# A nanobody against squalene synthase HpnC

A charged glutamate sits on a helix of squalene synthase HpnC, from Actinomycetota, amid a patch of aromatic and small nonpolar side chains. The binder facing this patch is a nanobody of 115 residues. All structures and binding changes here come from a computational model, and none has been measured.

Target sequence: MDQTTARYATYDDLVGYCTLSADPVGRLVLAIAGVSTPERIELSDAICTALQVVEHLQDVAEDLHRGRIYLPTEDLQRFGVTEADLAAPSADGAVRELIAFEMERARTLLDRGAPLVGTVRGRLRLLLAGFTAGGYAALAAIEDAGYDVLARQAKPDKRRLAAKAAAIFAKGR

Starting nanobody: QVQLVESGGALVQPGGSLRLSCAASGFTVSDYPMRWYRQAPGKEREWVAGMIPEIGFRSYEDSVKGRFTISRDDARNTVYLQMNSLKPEDTAVYYCNVHRGRSYWGQGTQVTVSS

Predicted complex (target, then binder):
Amino acid sequence: MDQTTARYATYDDLVGYCTLSADPVGRLVLAIAGVSTPERIELSDAICTALQVVEHLQDVAEDLHRGRIYLPTEDLQRFGVTEADLAAPSADGAVRELIAFEMERARTLLDRGAPLVGTVRGRLRLLLAGFTAGGYAALAAIEDAGYDVLARQAKPDKRRLAAKAAAIFAKGR
Amino acid sequence: QVQLVESGGALVQPGGSLRLSCAASGFTVSDYPMRWYRQAPGKEREWVAGMIPEIGFRSYEDSVKGRFTISRDDARNTVYLQMNSLKPEDTAVYYCNVHRGRSYWGQGTQVTVSS
């Protein structure tokens, strides 16, 4: 459990945490497969950071219960979102706006990293397509929930996830 | 100095339409999240609709979704709320809001939906 920091002042601070907590897993996967290059590592880092950010967006209420907020303080202030708003049983407009804003950041990272899939083949390509599709599917689930991540956990549609993974595998991104 | 001035409130019959305007000064509407709230007598102010111009995002409270549309005119520095299929429950004072370090509000405009 990485629980040494309960708040993040800026988005860059959050990304710095995600880079340390998530990106090594992707780098290890590339190393085991024997396909590490600086270019692939950069794409893998973008995917892993994006997936971690998406996970935090899905888990706002659970994280708050554990005393942690993975939404940057600067963005909470920008949208006028308080901790009481995050503790509410459902998201009001300011929380929904904040979630939508952070989702676009996660989508940007995911789009940047997705081309990694096309640089590899075989089982690794399938694995990476699955992870990448999982990220997009989670974003879609949040959108389908009207950006209300507090009322209930948005669950990706497994059939749409599988279809997305197949499309990413075929296209290589 | 930040100022928001709402207008367009009126008495209308159920099923009718209104377009509310929020003329903004002291800041550019396309740079900040903009919101509409409403307050019925004896009730708390409640969020109705919002937009984040930077990412083209718009959102609506469930009871108004499909009936209300938030929009803006950057040349006039004005935000709008198009209200269709109005119901008596929509009767309220409507407020425009921007958050820039703190919340700024207009004076409000009265919308009354009554047969």

Residues are numbered sequentially along each chain, without an antibody numbering scheme. The glutamate is the target's Glu97, and the site also takes in a helix end running from Gln77 to Phe79. Every substitution is in the nanobody, and each mutant is compared with the parent sequence, the best design up to that point.

## Around the target's Arg78, Phe79 and Glu97

Would E54Q likely compromise the nanobody's hold on the target?

Prediction: Yes, it would likely weaken the hold. Glu54 in CDR2 forms a salt bridge with the target's Arg78, whereas neutral Gln54 only grazes that residue. This mutant alone cannot show whether the missing charge or the new amide is responsible.

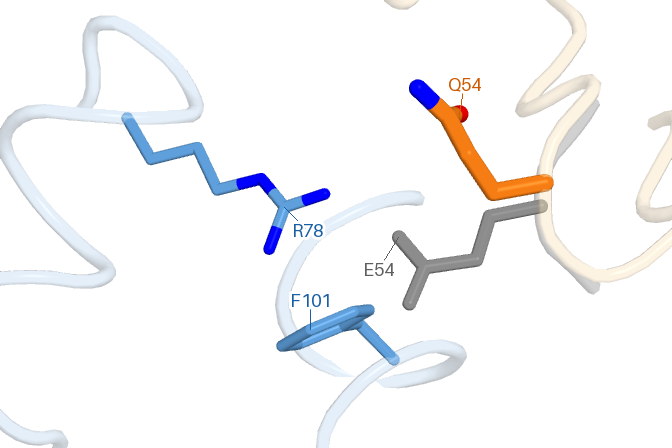
E54Q near the target's Arg78 and Phe101, with the old side chain in gray, the new one in orange and target residues in blue. Dashes in these pictures mark polar contacts in a single prediction; the text goes by what most predictions agree on, which may be fewer bonds.

Does R35K affect how the nanobody binds?

Prediction: It seems to, with binding much weaker. Arg35 in CDR1 forms a salt bridge with the target's Glu97, hydrogen-bonds to the Phe79 backbone and lies against Ala94. With lysine, the model finds no reliable placement for the nanobody. Lysine keeps the charge, but probably cannot bridge these partners as arginine's broad guanidinium group does.

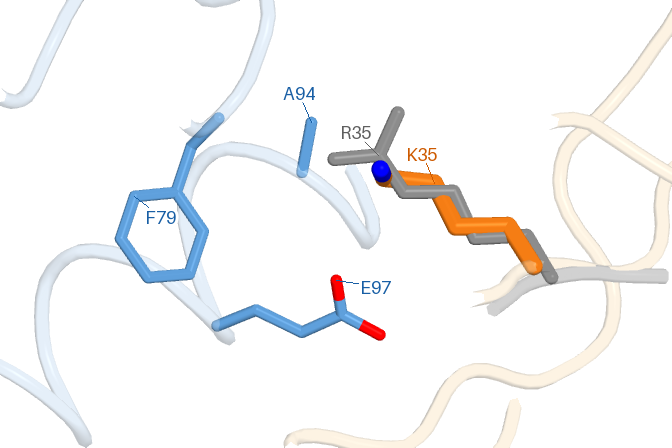
R35K with the target's Phe79, Ala94 and Glu97.

Is binding lower or higher after I52M?

Prediction: Far lower. Ile52 in CDR2 rests against the target's Phe79 and Glu97, and methionine keeps both while reaching Phe101. However, the nanobody's Ile55 loses touch with the target's Glu104, and its Phe57 with Glu97. The longer side chain may push the surrounding loop out of place.

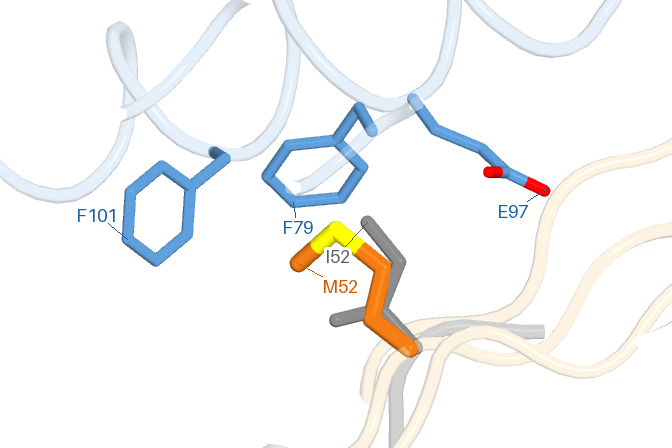
I52M with the target's Phe79, Glu97 and Phe101.

Is H99D expected to enhance or reduce affinity?

Prediction: It is expected to reduce it greatly. His99 in CDR3 hydrogen-bonds to the backbone of the target's Gln77 and covers Phe79 and Gly80. The aspartate mutant has no dependable binding arrangement. Helix ends like this expose carbonyl oxygens, which would suit a hydrogen-bond donor better than a carboxylate.

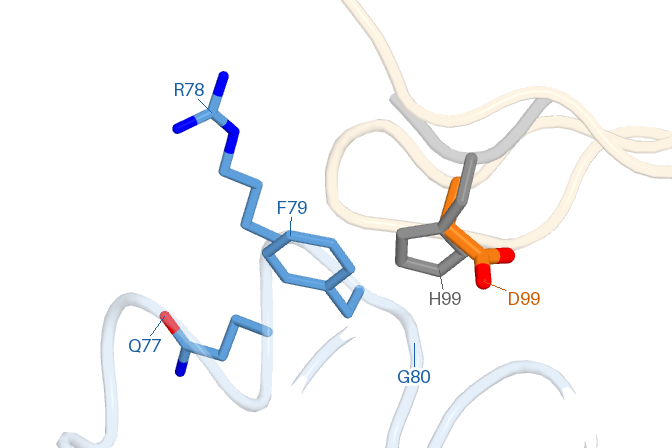
H99D beside the target's Gln77, Arg78, Phe79 and Gly80.

Should P33S be considered a downgrade from the parent sequence?

Prediction: No, an upgrade. Pro33 in CDR1 leans on the target's Phe79, while Ser33 instead hydrogen-bonds to Glu97. Giving that carboxylate another polar partner plausibly outweighs the lost nonpolar contact. P33S joins the parent sequence.

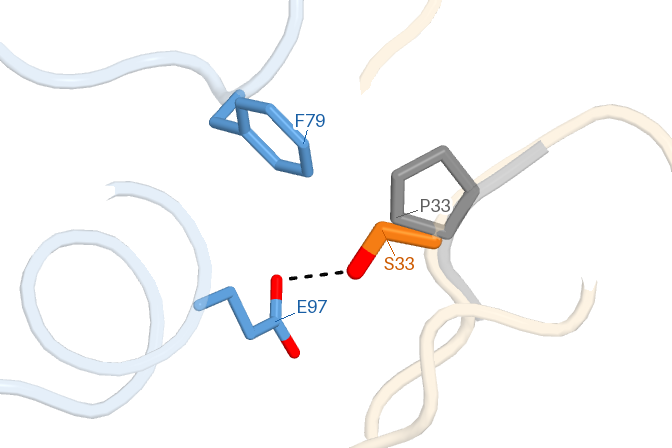
P33S with the target's Phe79 and Glu97.

Does the H99T mutant lose or gain affinity relative to this new parent?

Prediction: It loses a great deal. Threonine still touches the target's Phe79 and Gly80, but lacks histidine's hydrogen bond to the Gln77 backbone. Together with the aspartate result, this suggests that the position needs a donor with enough reach.

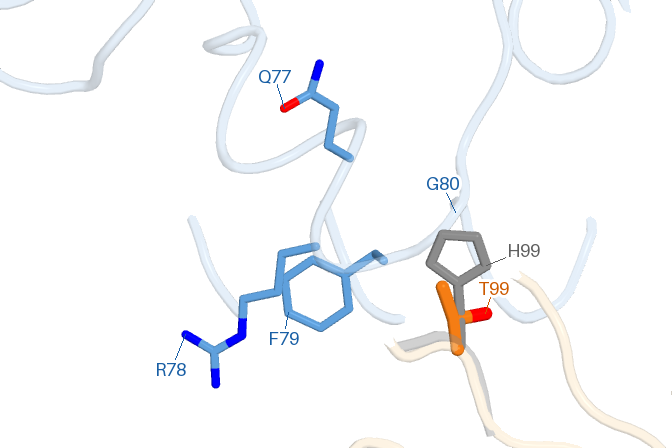
H99T beside the target's Gln77, Arg78, Phe79 and Gly80.

Would R35N likely loosen the nanobody's grip?

Prediction: Yes, severely. As with lysine, no convincing complex emerges. Asparagine is neutral and probably too short to link the target's Glu97 and Phe79 backbone as Arg35 does.

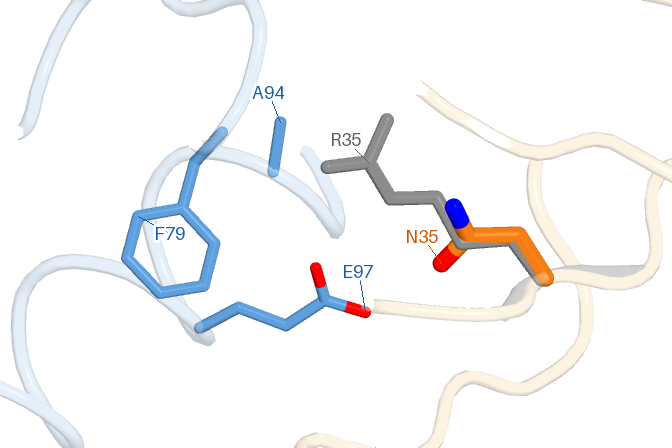
R35N, laid onto the parent's pose, with the target's Phe79, Ala94 and Glu97.

## CDR2 and the helix face

Does F57Y make a difference to binding?

Prediction: It appears to weaken binding sharply. Phe57 in CDR2 lies against the target's Glu97, Ala100 and Tyr147, and tyrosine meets the same residues. The contacts therefore do not explain the loss, although the added hydroxyl may be hard to accommodate.

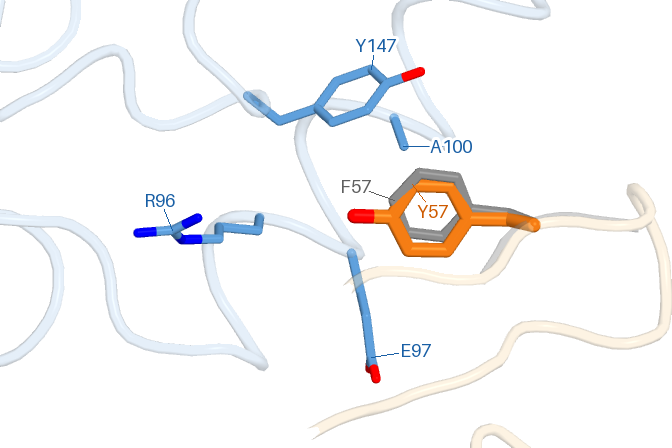
F57Y with the target's Arg96, Glu97, Ala100 and Tyr147.

After I52Y, is binding lower or higher?

Prediction: Much lower. The model cannot settle on a position for this mutant. A tyrosine ring is probably too bulky for the space that Ile52 occupies against the target's Phe79 and Glu97.

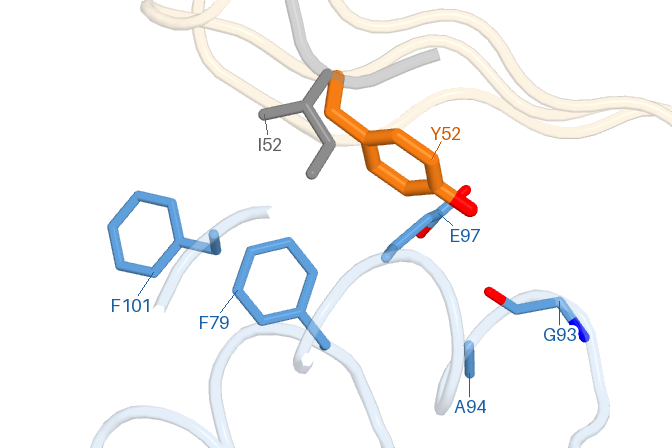
I52Y, laid onto the parent's pose, with the target's Phe79, Gly93, Ala94, Glu97 and Phe101.

Is I52V expected to be affinity-enhancing or affinity-reducing?

Prediction: Neither. Valine preserves isoleucine's contacts with the target's Phe79 and Glu97, and the nanobody's Ile55 gains one with the target's Ala100. The smaller side chain seems sufficient but offers no advantage, so the parent keeps Ile52.

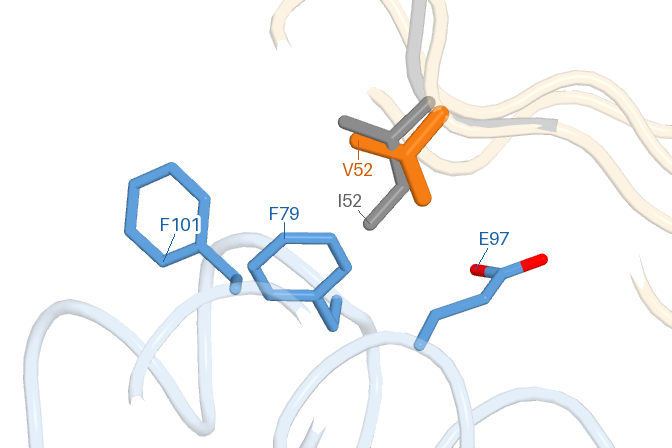
I52V with the target's Phe79, Glu97 and Phe101.

Is the I52L mutant a step down from the parent sequence?

Prediction: Yes, a large one. Leucine touches the target's Phe79 and Glu97 just as isoleucine does, so the contacts offer no explanation. Shape may matter: isoleucine and valine branch at the beta carbon, next to the backbone, while leucine, methionine and tyrosine do not.

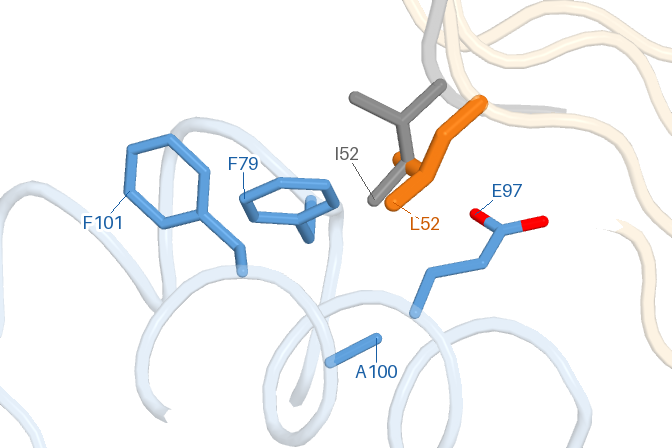
I52L with the target's Phe79, Glu97, Ala100 and Phe101.

Does E54A cost or add affinity relative to the parent?

Prediction: Neither, and the parent keeps Glu54. Alanine gives up the salt bridge with the target's Arg78 and makes no lasting contact of its own. The bridge thus looks dispensable, at least alongside Ser33, and its loss is not enough to explain the earlier glutamine result.

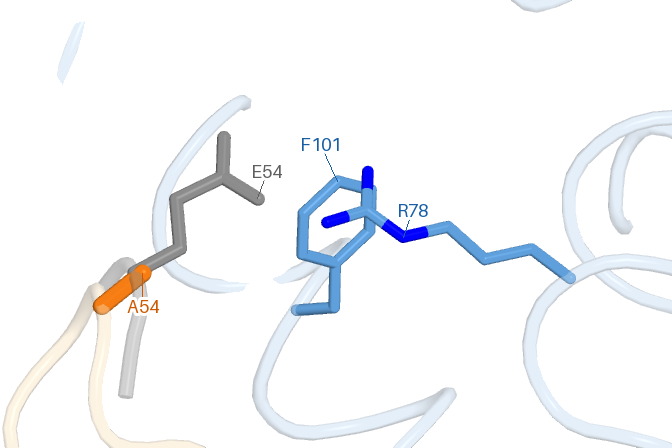
E54A near the target's Arg78 and Phe101.

## Beside the central contacts

Would M34L likely compromise the hold on the target?

Prediction: Unlikely, as the hold would probably tighten. Methionine and leucine at this CDR1 position both merely brush the target's Glu97, and the changes appear elsewhere. The nanobody's His99 trades its hydrogen bond to the target's Gln77 backbone for bonds to the backbones of Arg78 and Gly80. Its Ile55 gains contact with the target's Ala100, while its Arg35 stops pressing against Glu97 but keeps the salt bridge.

Residue 34 usually points into a nanobody's core, so leucine may act by adjusting how the loops sit. M34L is carried forward with P33S.

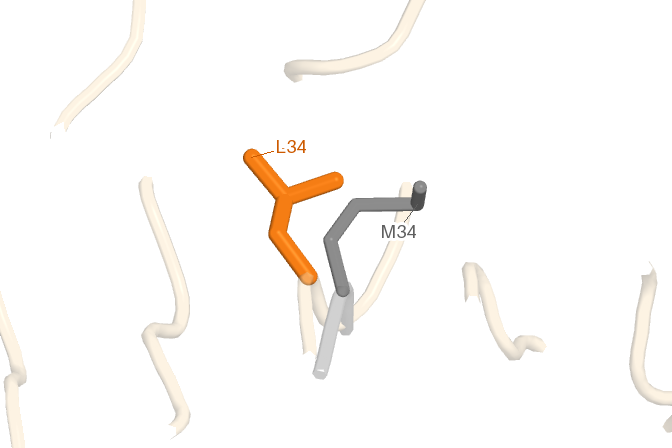
M34L, with no target residue close enough to be drawn.

Does F57L alter how the nanobody binds?

Prediction: It seems to weaken binding. In the current parent, Phe57 touches the target's Arg96 as well as Glu97, Ala100 and Tyr147. Leucine retains all but Arg96, suggesting that it supplies suitable nonpolar character but covers less surface than the ring.

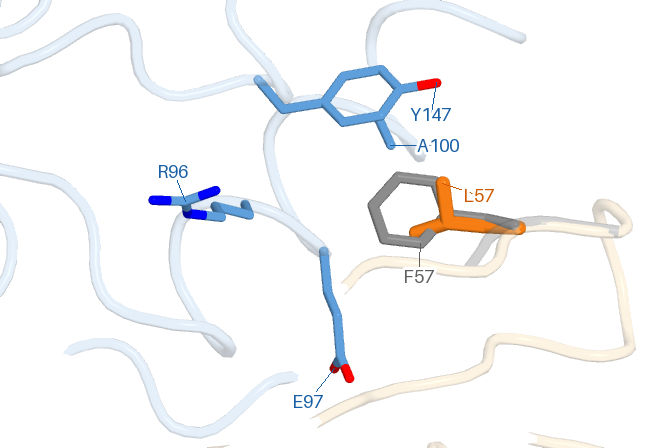
F57L with the target's Arg96, Glu97, Ala100 and Tyr147.

Is binding lower or higher with F57R?

Prediction: Far lower. Arginine forms salt bridges with the target's Glu104 and Glu143, but abandons the patch that phenylalanine covers and approaches the target's positively charged Arg107. The new ion pairs apparently cannot repay the lost packing and likely repulsion.

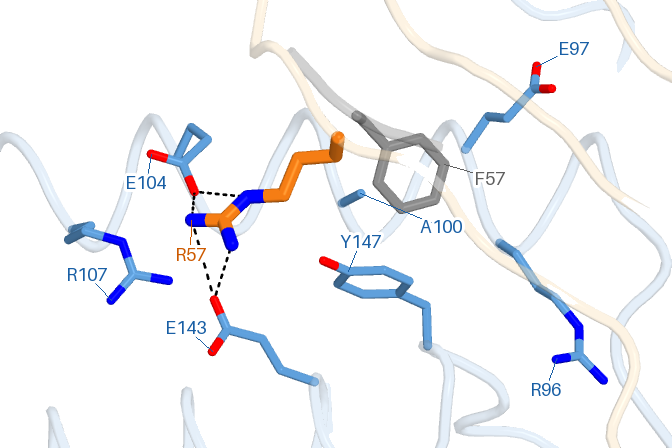
R57 and the original phenylalanine of F57R, with the target's Arg96, Glu97, Ala100, Glu104, Arg107, Glu143 and Tyr147.

Is R100Y expected to raise or reduce affinity?

Prediction: It is expected to reduce it. Arg100 in CDR3 lies against the target's Arg78 despite their like charges, whereas Tyr100 finds no consistent partner. Elsewhere, the nanobody's Tyr37 gains a hydrogen bond to the target's Asp92, and its Ser33 and Arg35 settle against Phe79 and Glu97, respectively.

However, the nanobody's His99 loses its bond to the target's Arg78 backbone, and its Ile55 and Phe57 lose contact with Ala100 and Arg96, respectively. Arg100 may help seat the nanobody in a way that outweighs any repulsion.

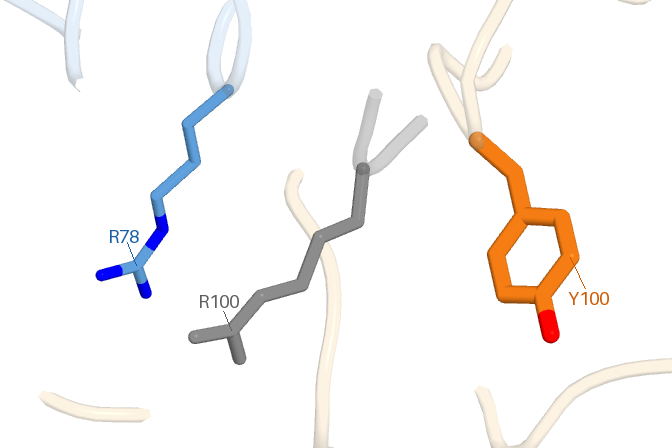
R100Y beside the target's Arg78.

## What the target wants from a binder

The best design carries P33S/M34L. It is predicted to bind far better than the starting nanobody, with a confidently modelled interface.

Final nanobody: QVQLVESGGALVQPGGSLRLSCAASGFTVSDYSLRWYRQAPGKEREWVAGMIPEIGFRSYEDSVKGRFTISRDDARNTVYLQMNSLKPEDTAVYYCNVHRGRSYWGQGTQVTVSS

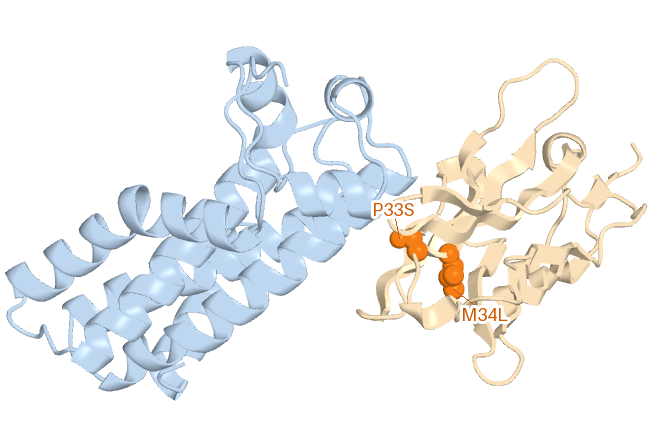
The whole final complex, with the target in pale blue, the nanobody in pale orange and the side chains that differ from the start as orange spheres.

The predictions favor polar partners for the target's Glu97 and the exposed backbone around its Phe79. On the nanobody, that means arginine at 35 to link the two, serine at 33 to hydrogen-bond to Glu97, and histidine at 99 to reach the backbone. Leucine at 34 appears to help indirectly, and arginine at 100 is preferred over tyrosine.

For the helix face, they favor a compact, beta-branched isoleucine or valine at 52 and phenylalanine at 57. The nanobody's Trp47 and Ile55 also contribute contacts, although no substitutions test them. Position 54 tolerates alanine in place of glutamate, while glutamine fares worse.

The changes to avoid include seemingly conservative ones: lysine at 35, leucine or methionine at 52, and tyrosine at 57. The predictions also disfavor short polar replacements at 35 and 99, a bulky ring at 52, and trading the aromatic packing at 57 for leucine or for new salt bridges.